Editing a nanobody against an acyl carrier protein

The target, an acyl carrier protein from Amycolatopsis (possibly a single domain of it): MSTTEEQVRTLLIEKLRVKPDALGADVTLEELSFDSLVLIELSLLLEKRFGIRLAEGELTGEHSIAGVAELVDGKEAAVR

The starting design, a 121-residue nanobody: QVQLVESGGGLVQAGGSLRLSCAASGFTVSSVPTHWYRQAPGKEREWVAAIYRKRGRTHYADSVKGRFTISRDNAKNTVYLQMNSLKPEDTAVYYCNVVIYRLFREPEDYWGQGTQVTVSS

Here is the predicted structure of the unmutated complex.
């Protein structure tokens, strides 16, 4: 599990109250019941935590936790 | 109004089986993950199993894998925990739990009242 993936897990657990023991890397955001408004909130949290920008629709319910980490990593690399 | 009501607990001998039910109201059970937790006397509440939204993928604590099965009946709006090969260390109060996300509000945890499972040797 990458450092970014652990930070994403921490955000989900602490800010969005996801249960830590049931949070596998391949669980998708829609499986966690994240609708479009929760996804917007998560996008804002990710932008703040990682210093990145996410366009509308870049983060989707089809993303896994690992997929979110990959998205963040790609954005961080582009920033520098 | 969201409510969860557990049932099906009882006294059973080691090696026996029980099926717990978590009847949900105020929301559609397939729309959120449902978790089972248990709490033995003098111990912290521990996670047991989860069934995820939609496709109903399942996940289990190592201590119960192969013995417990979580399932869902969408028509009855109910989640089940089938417990086989029960051991005295499975003795606990079993709770079901969901988290509901609402617009412009903090996510809300909901717990049932719990159902006692006692496994005698």
């Amino acid at each position: 599990m990458s450092t970014t993936e652990e930070q994403v897990r921490t955000l989900l657990i602490e800010k969005l109250r996801v249960k830590p023991d049931a949070l596998g890397a391949d669980v998708t955001l829609e499986e966690l019941s994240f609708d479009s408004l929760v996804l917007i909130e998560l996008s804002l949290l990710l932008e703040k935590r990682f210093g990145i920008r996410l366009a509308e629709g870049e983060l989707t319910g089809e993303h896994s936790i690992a997929g979110v980490a990959e998205l963040v990593d790609g954005k961080e690399a582009a920033v520098r | 109004q969201v409510q969860l009501v557990e049932s099906g607990g009882g006294l059973v001998q080691a090696g026996g089986s029980l099926r717990l039910s978590c009847a949900a109201s105020g929301f559609t059970v397939s729309s959120v993950p449902t978790h089972w937790y248990r709490q033995a006397p003098g111990k912290e509440r521990e996670w047991v199993a989860a069934i995820y939204r939609k496709r109903g993928r399942t996940h289990y604590a190592d201590s119960v894998k192969g013995r417990f099965t979580i399932s869902r009946d969408n028509a009855k709006n109910t989640v089940y925990l089938q417990m086989n090969s029960l051991k005295p260390e499975d003795t606990a109060v079993y709770y079901c739990n969901v988290v509901i996300y609402r617009l412009f509000r903090e996510p809300e945890d909901y717990w049932g009242q719990g159902t006692q499972v006692t496994v005698s040797s």

The site combined loops with helices. The target's loops presented charged residues, including R17, K19, D21 and D26, alongside A22, V27, S33 and F34. Its helices contributed the acidic E30, E31 and E41 and the nonpolar L16, L32, L37, V38, I40 and L44. The binder met this surface with all three CDRs and part of its framework.

Residues are numbered sequentially along each chain, not by an antibody scheme. Each trial edited the best design so far, called the reference. All structures and changes in binding were predicted by computation, and none was confirmed by measurement.

Trial 1. R57F replaced a CDR2 arginine that formed salt bridges with target D26 and E31 and a hydrogen bond to the D26 backbone. Versus the reference, the variant was predicted to be the weaker binder. It could not be placed reliably on the target, so its contacts were unknown. The likely cost was losing a positive charge beside acidic residues.

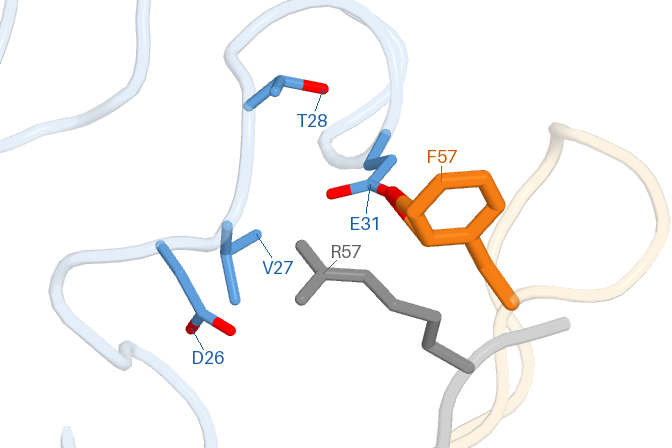
R57F beside target D26, V27, T28 and E31, with the old side chain gray, the new one orange and the target's residues blue. The close-ups each come from a single predicted structure, whose polar contacts are dashed; only those that persist from model to model count as bonds in the text.

Trial 2. L103A shortened a CDR3 leucine that rested against target L37. The edit was predicted to favor binding and was carried forward. Alanine touched both L37 and V38, while binder Y101 left target L16 and V38 for V18. Binder H35 also reached target A22, and binder V99 reached target K19. The smaller side chain probably let the loop settle differently against the helix.

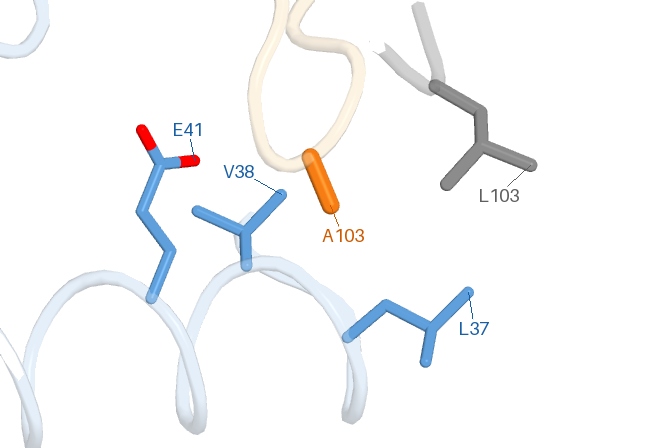
L103A near target L37, V38 and E41, with the old binder laid onto the new pose.

Trial 3. Y52I removed a CDR2 tyrosine that lay against target A22, V27 and E31 and hydrogen-bonded to the A22 backbone. As modeled, it appeared to impair binding severely. No dependable binding arrangement emerged. Isoleucine has neither a broad ring nor a hydroxyl, and either loss, or both, could have been responsible.

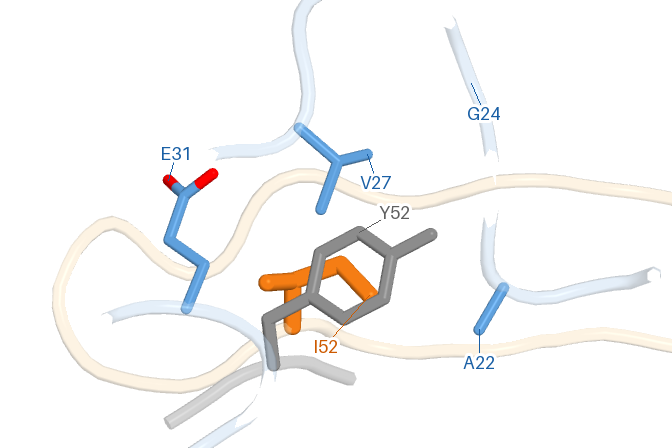
Y52I with target A22, G24, V27 and E31.

Trial 4. S31L changed a CDR1 serine that only grazed target S33. In the prediction, the mutant looked no better or worse, and the reference was kept. Leucine was just as peripheral, so its extra nonpolar surface apparently had little to bury against.

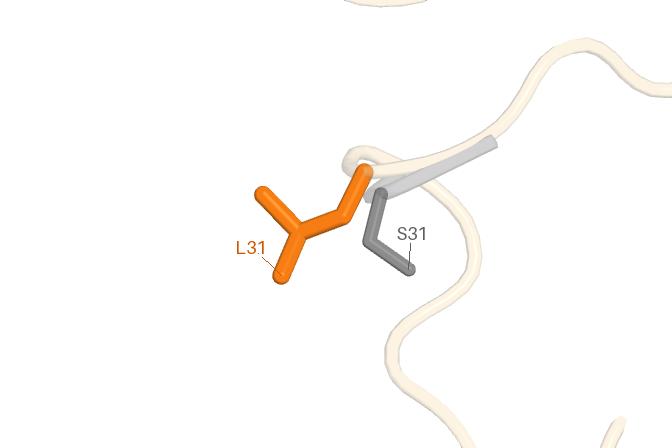
S31L, with no target residue close enough to be drawn.

Trial 5. R57Y put tyrosine in place of the arginine paired with target D26 and E31. The variant was expected to bind more weakly than the reference. Tyrosine leaned on E31 but kept neither the salt bridges nor the bond to D26, and binder R53 lost its backbone hydrogen bond with target E31. A hydroxyl seemed a poor substitute for a positive charge.

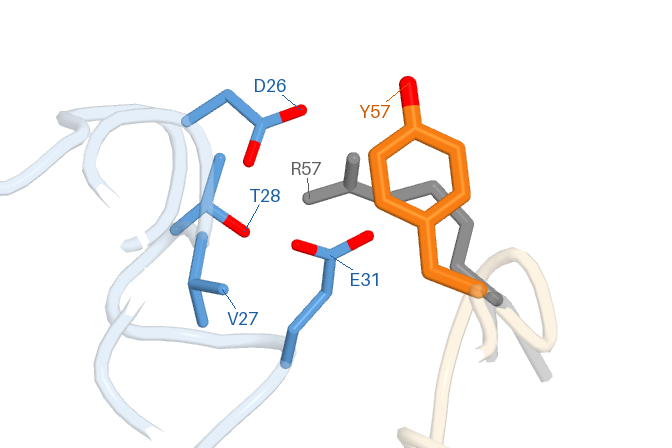
R57Y with target D26, V27, T28 and E31.

Trial 6. A103S added a hydroxyl to the alanine nestled against target L37 and V38. The edit was computed to disfavor binding. Serine held no lasting contact, binder F104 lost its backbone hydrogen bond to target E41, and binder Y101 returned to target L16 and V38. Taken with the leucine result, this suggested that the position needed to be nonpolar as well as small.

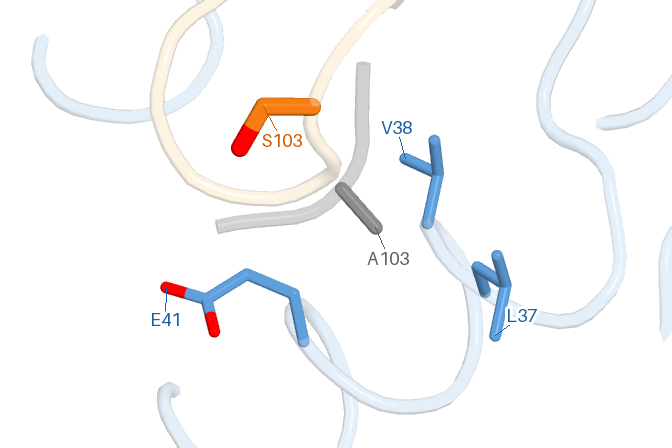
A103S beside target L37, V38 and E41.

Trial 7. P107R replaced a CDR3 proline that sat against target R17. In the model, it appeared to weaken binding greatly. Arginine still touched R17, but binder V32, H35 and Y101 lost contact with target S33, A22 and V18, respectively. A positive charge near target R17 and K19 may have been repelled, and the loop may have depended on proline's rigidity.

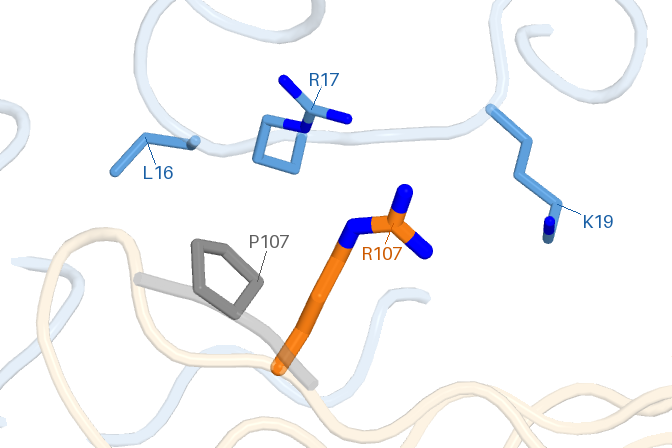
P107R with target L16, R17 and K19.

Trial 8. F104H altered a CDR3 phenylalanine that covered target I40, E41 and L44 while its backbone hydrogen-bonded to E41. By prediction, the mutant was a step backward. Histidine kept the backbone bond and added side-chain hydrogen bonding to E41, but no longer touched I40 or L44. The polar gain apparently did not repay the lost hydrophobic contact.

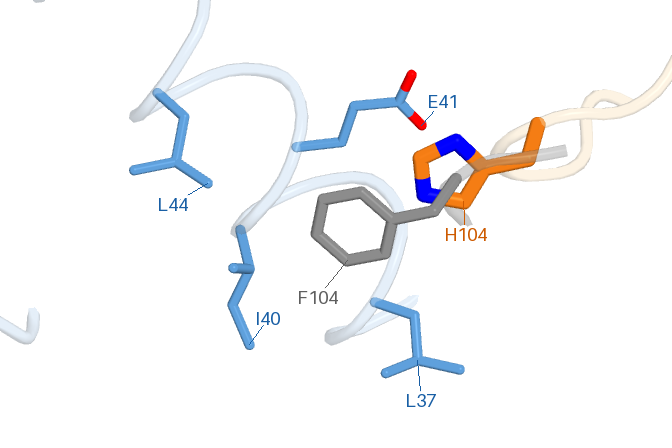
F104H with target L37, I40, E41 and L44.

Trial 9. R53A trimmed a CDR2 arginine that touched target E31 and S33, hydrogen-bonded to the E30 backbone and shared a backbone-to-backbone bond with E31. The variant was predicted to be a far stronger binder and became the reference. Alanine gave up the bond to E30 but kept the rest, and target A22 exchanged contact with binder H35 for binder W47. These small shifts did not explain so large a gain. The arginine, which had formed no salt bridge, may have been costly to accommodate.

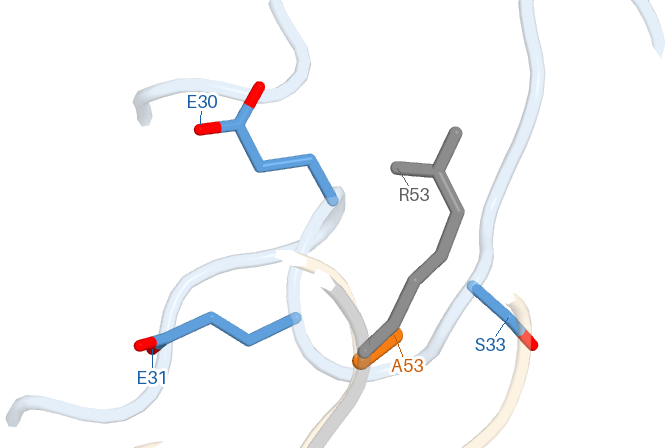
R53A near target E30, E31 and S33.

Trial 10. R57W substituted tryptophan for the arginine bridging target D26 and E31. Applied to the reference, it was predicted to disfavor binding. The ring touched D26 without the former polar bonds, while binder Y52 lost contact with target E31 and binder A53 with target S33. Every aromatic tried here had fared worse, consistent with a need for positive charge.

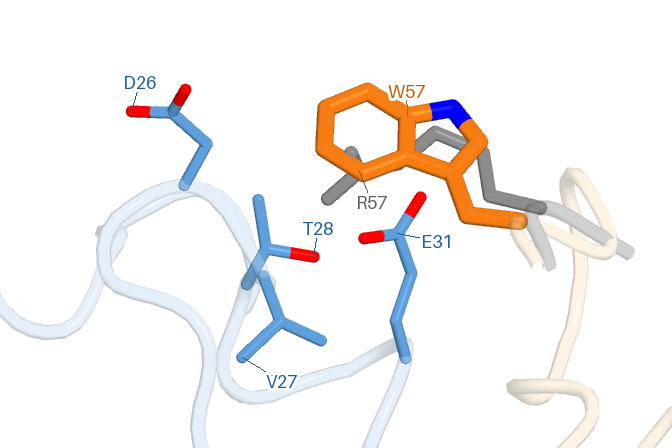
R57W with target D26, V27, T28 and E31.

Trial 11. P107D placed an acid where proline now contacted both target L16 and R17. The modeled edit appeared to impair binding. Aspartate only skimmed those residues, and neighboring binder E106 lost its salt bridge to R17. Since both charges had fared worse, proline's shape and backbone constraint probably mattered more than charge matching.

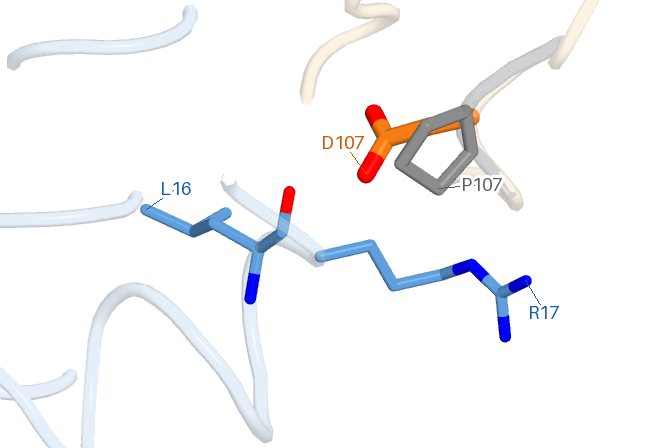
P107D beside target L16 and R17.

Trial 12. S31R introduced a long, charged side chain where serine made only glancing contact with target S33. The computed result was essentially a draw, and the reference stood. Arginine remained marginal, although binder V32 lost contact with target S33. As with leucine, the position seemed too far out to matter.

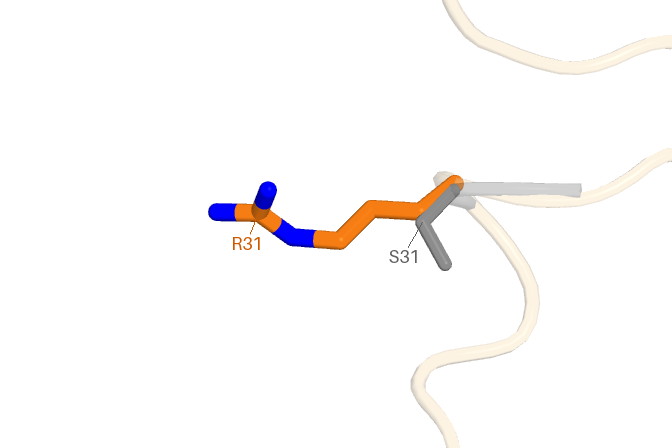
S31R, with no target residue near enough to show.

Trial 13. R102L replaced a CDR3 arginine that just brushed target E41. The variant was predicted to be about as good a binder as the reference and was not adopted. Leucine made only faint contact with target V38 and E41, and binder A53 lost contact with target S33. Neither side chain at 102 seemed engaged enough for its chemistry to count.

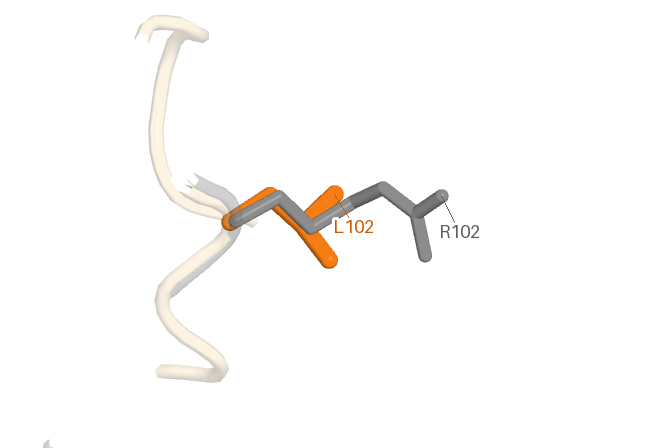
R102L, with no target residue within drawing range.

Trial 14. P33N exchanged a CDR1 proline, seated against target L32, for asparagine. The edit was expected to disfavor binding. Asparagine still touched L32, but binder V32 parted from target S33 and binder W47 from target A22. A polar amide may have been ill suited to lie beside a leucine.

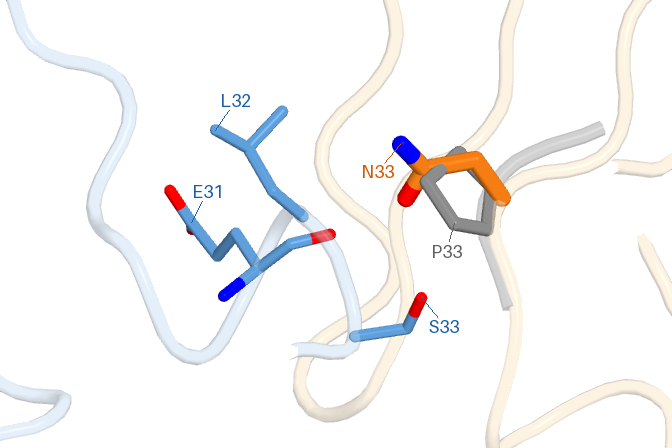
P33N with target E31, L32 and S33.

Trial 15. A53F added a ring to the alanine that touched target E31 and S33 and bonded to E31 through its backbone. As modeled, it appeared to weaken binding. Those contacts survived, and gains included a salt bridge from binder K54 to target E30. However, binder V32, H35 and W47 lost contact with target S33, K19 and A22, respectively. Alanine had now outperformed both arginine and phenylalanine, suggesting that bulk here disturbed the wider fit.

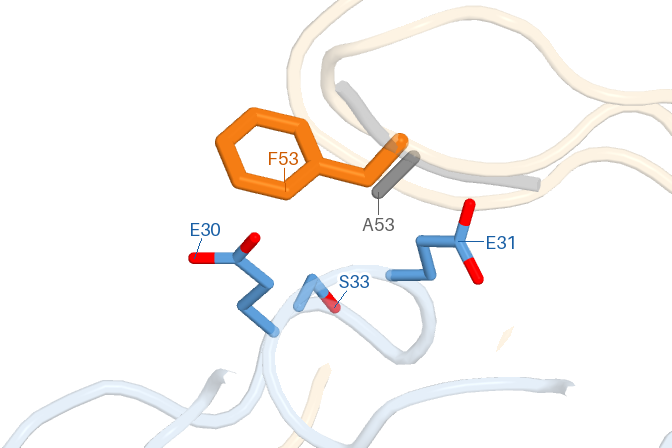
A53F near target E30, E31 and S33.

Trial 16. P33L put leucine in place of the proline resting on target L32. The mutant looked like an improvement in the prediction and was carried forward. Binder L33 traded the L32 contact for a backbone hydrogen bond to target S33, which lost binder V32 and A53 as neighbors but gained Y101. Binder framework Y37 also formed a hydrogen bond to target D21. Replacing proline frees a backbone NH, but asparagine had done so without forming the new bond, so leucine's nonpolar side chain probably helped to position the loop.

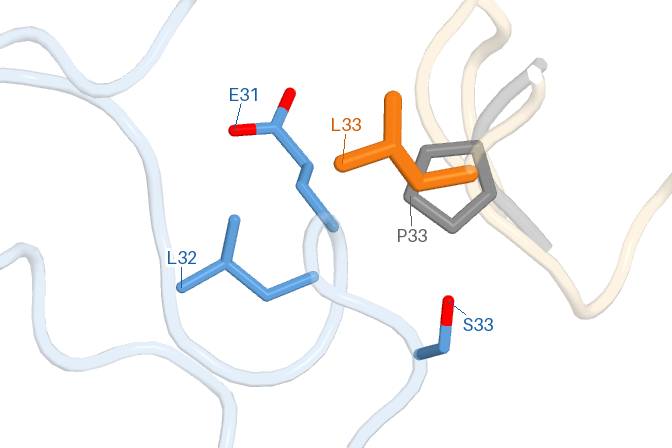
P33L with target E31, L32 and S33.

Trial 17. R55K swapped lysine for a CDR2 arginine that formed a salt bridge with target E31. The variant was predicted to bind about equally well, and the reference was retained. Lysine found no steady partner. Target K19 exchanged binder H35 for Y37 and N97, and binder Y101 left target L16. The bridge seemed dispensable, perhaps because binder R57 also paired with E31.

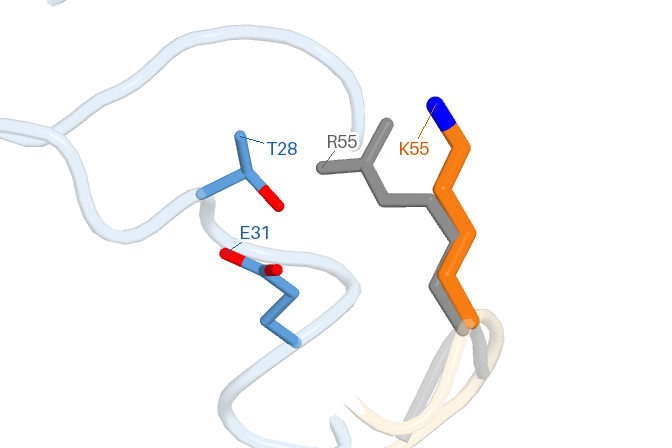
R55K beside target T28 and E31.

The best design was the one from trial 16, carrying P33L/R53A/L103A. It was predicted to bind far better than the starting design, with a confidently modeled interface.

Its sequence: QVQLVESGGGLVQAGGSLRLSCAASGFTVSSVLTHWYRQAPGKEREWVAAIYAKRGRTHYADSVKGRFTISRDNAKNTVYLQMNSLKPEDTAVYYCNVVIYRAFREPEDYWGQGTQVTVSS

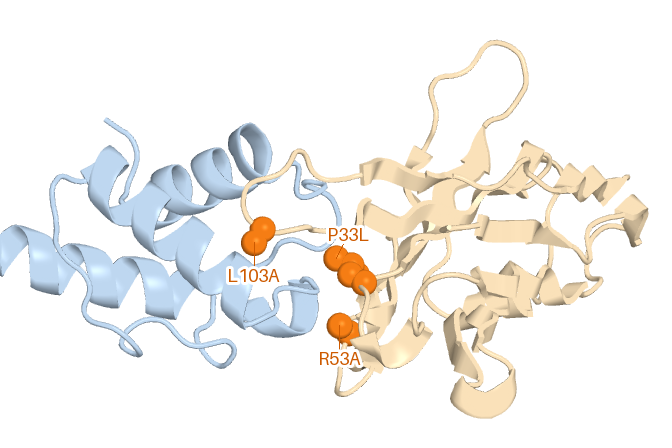
The final complex, with the target pale blue, the binder pale orange and the side chains that differ from the start as orange spheres.

Against this target, the predictions favored an interface carried by binder Y52, R57, F104 and P107. They favored tyrosine at 52 against target A22, V27 and E31, and arginine at 57 for the acidic D26 and E31. Position 104 was best served by a hydrophobic ring over target I40 and L44, and 107 by proline beside target L16 and R17. Around these, the model preferred alanine at 53, where the backbone bonded to target E31, alanine at 103 against target L37 and V38, and leucine at 33, whose backbone bonded to target S33. Binder E106 and D109 paired with target R17 and K19, although neither was tested by an edit.

The predictions argued against aromatics at 57, isoleucine at 52, bulk at 53 or 103, either charge at 107, and the polar replacements tried at 33, 103 and 104. Binder positions 31, 55 and 102 tolerated the edits made there but offered no predicted gain.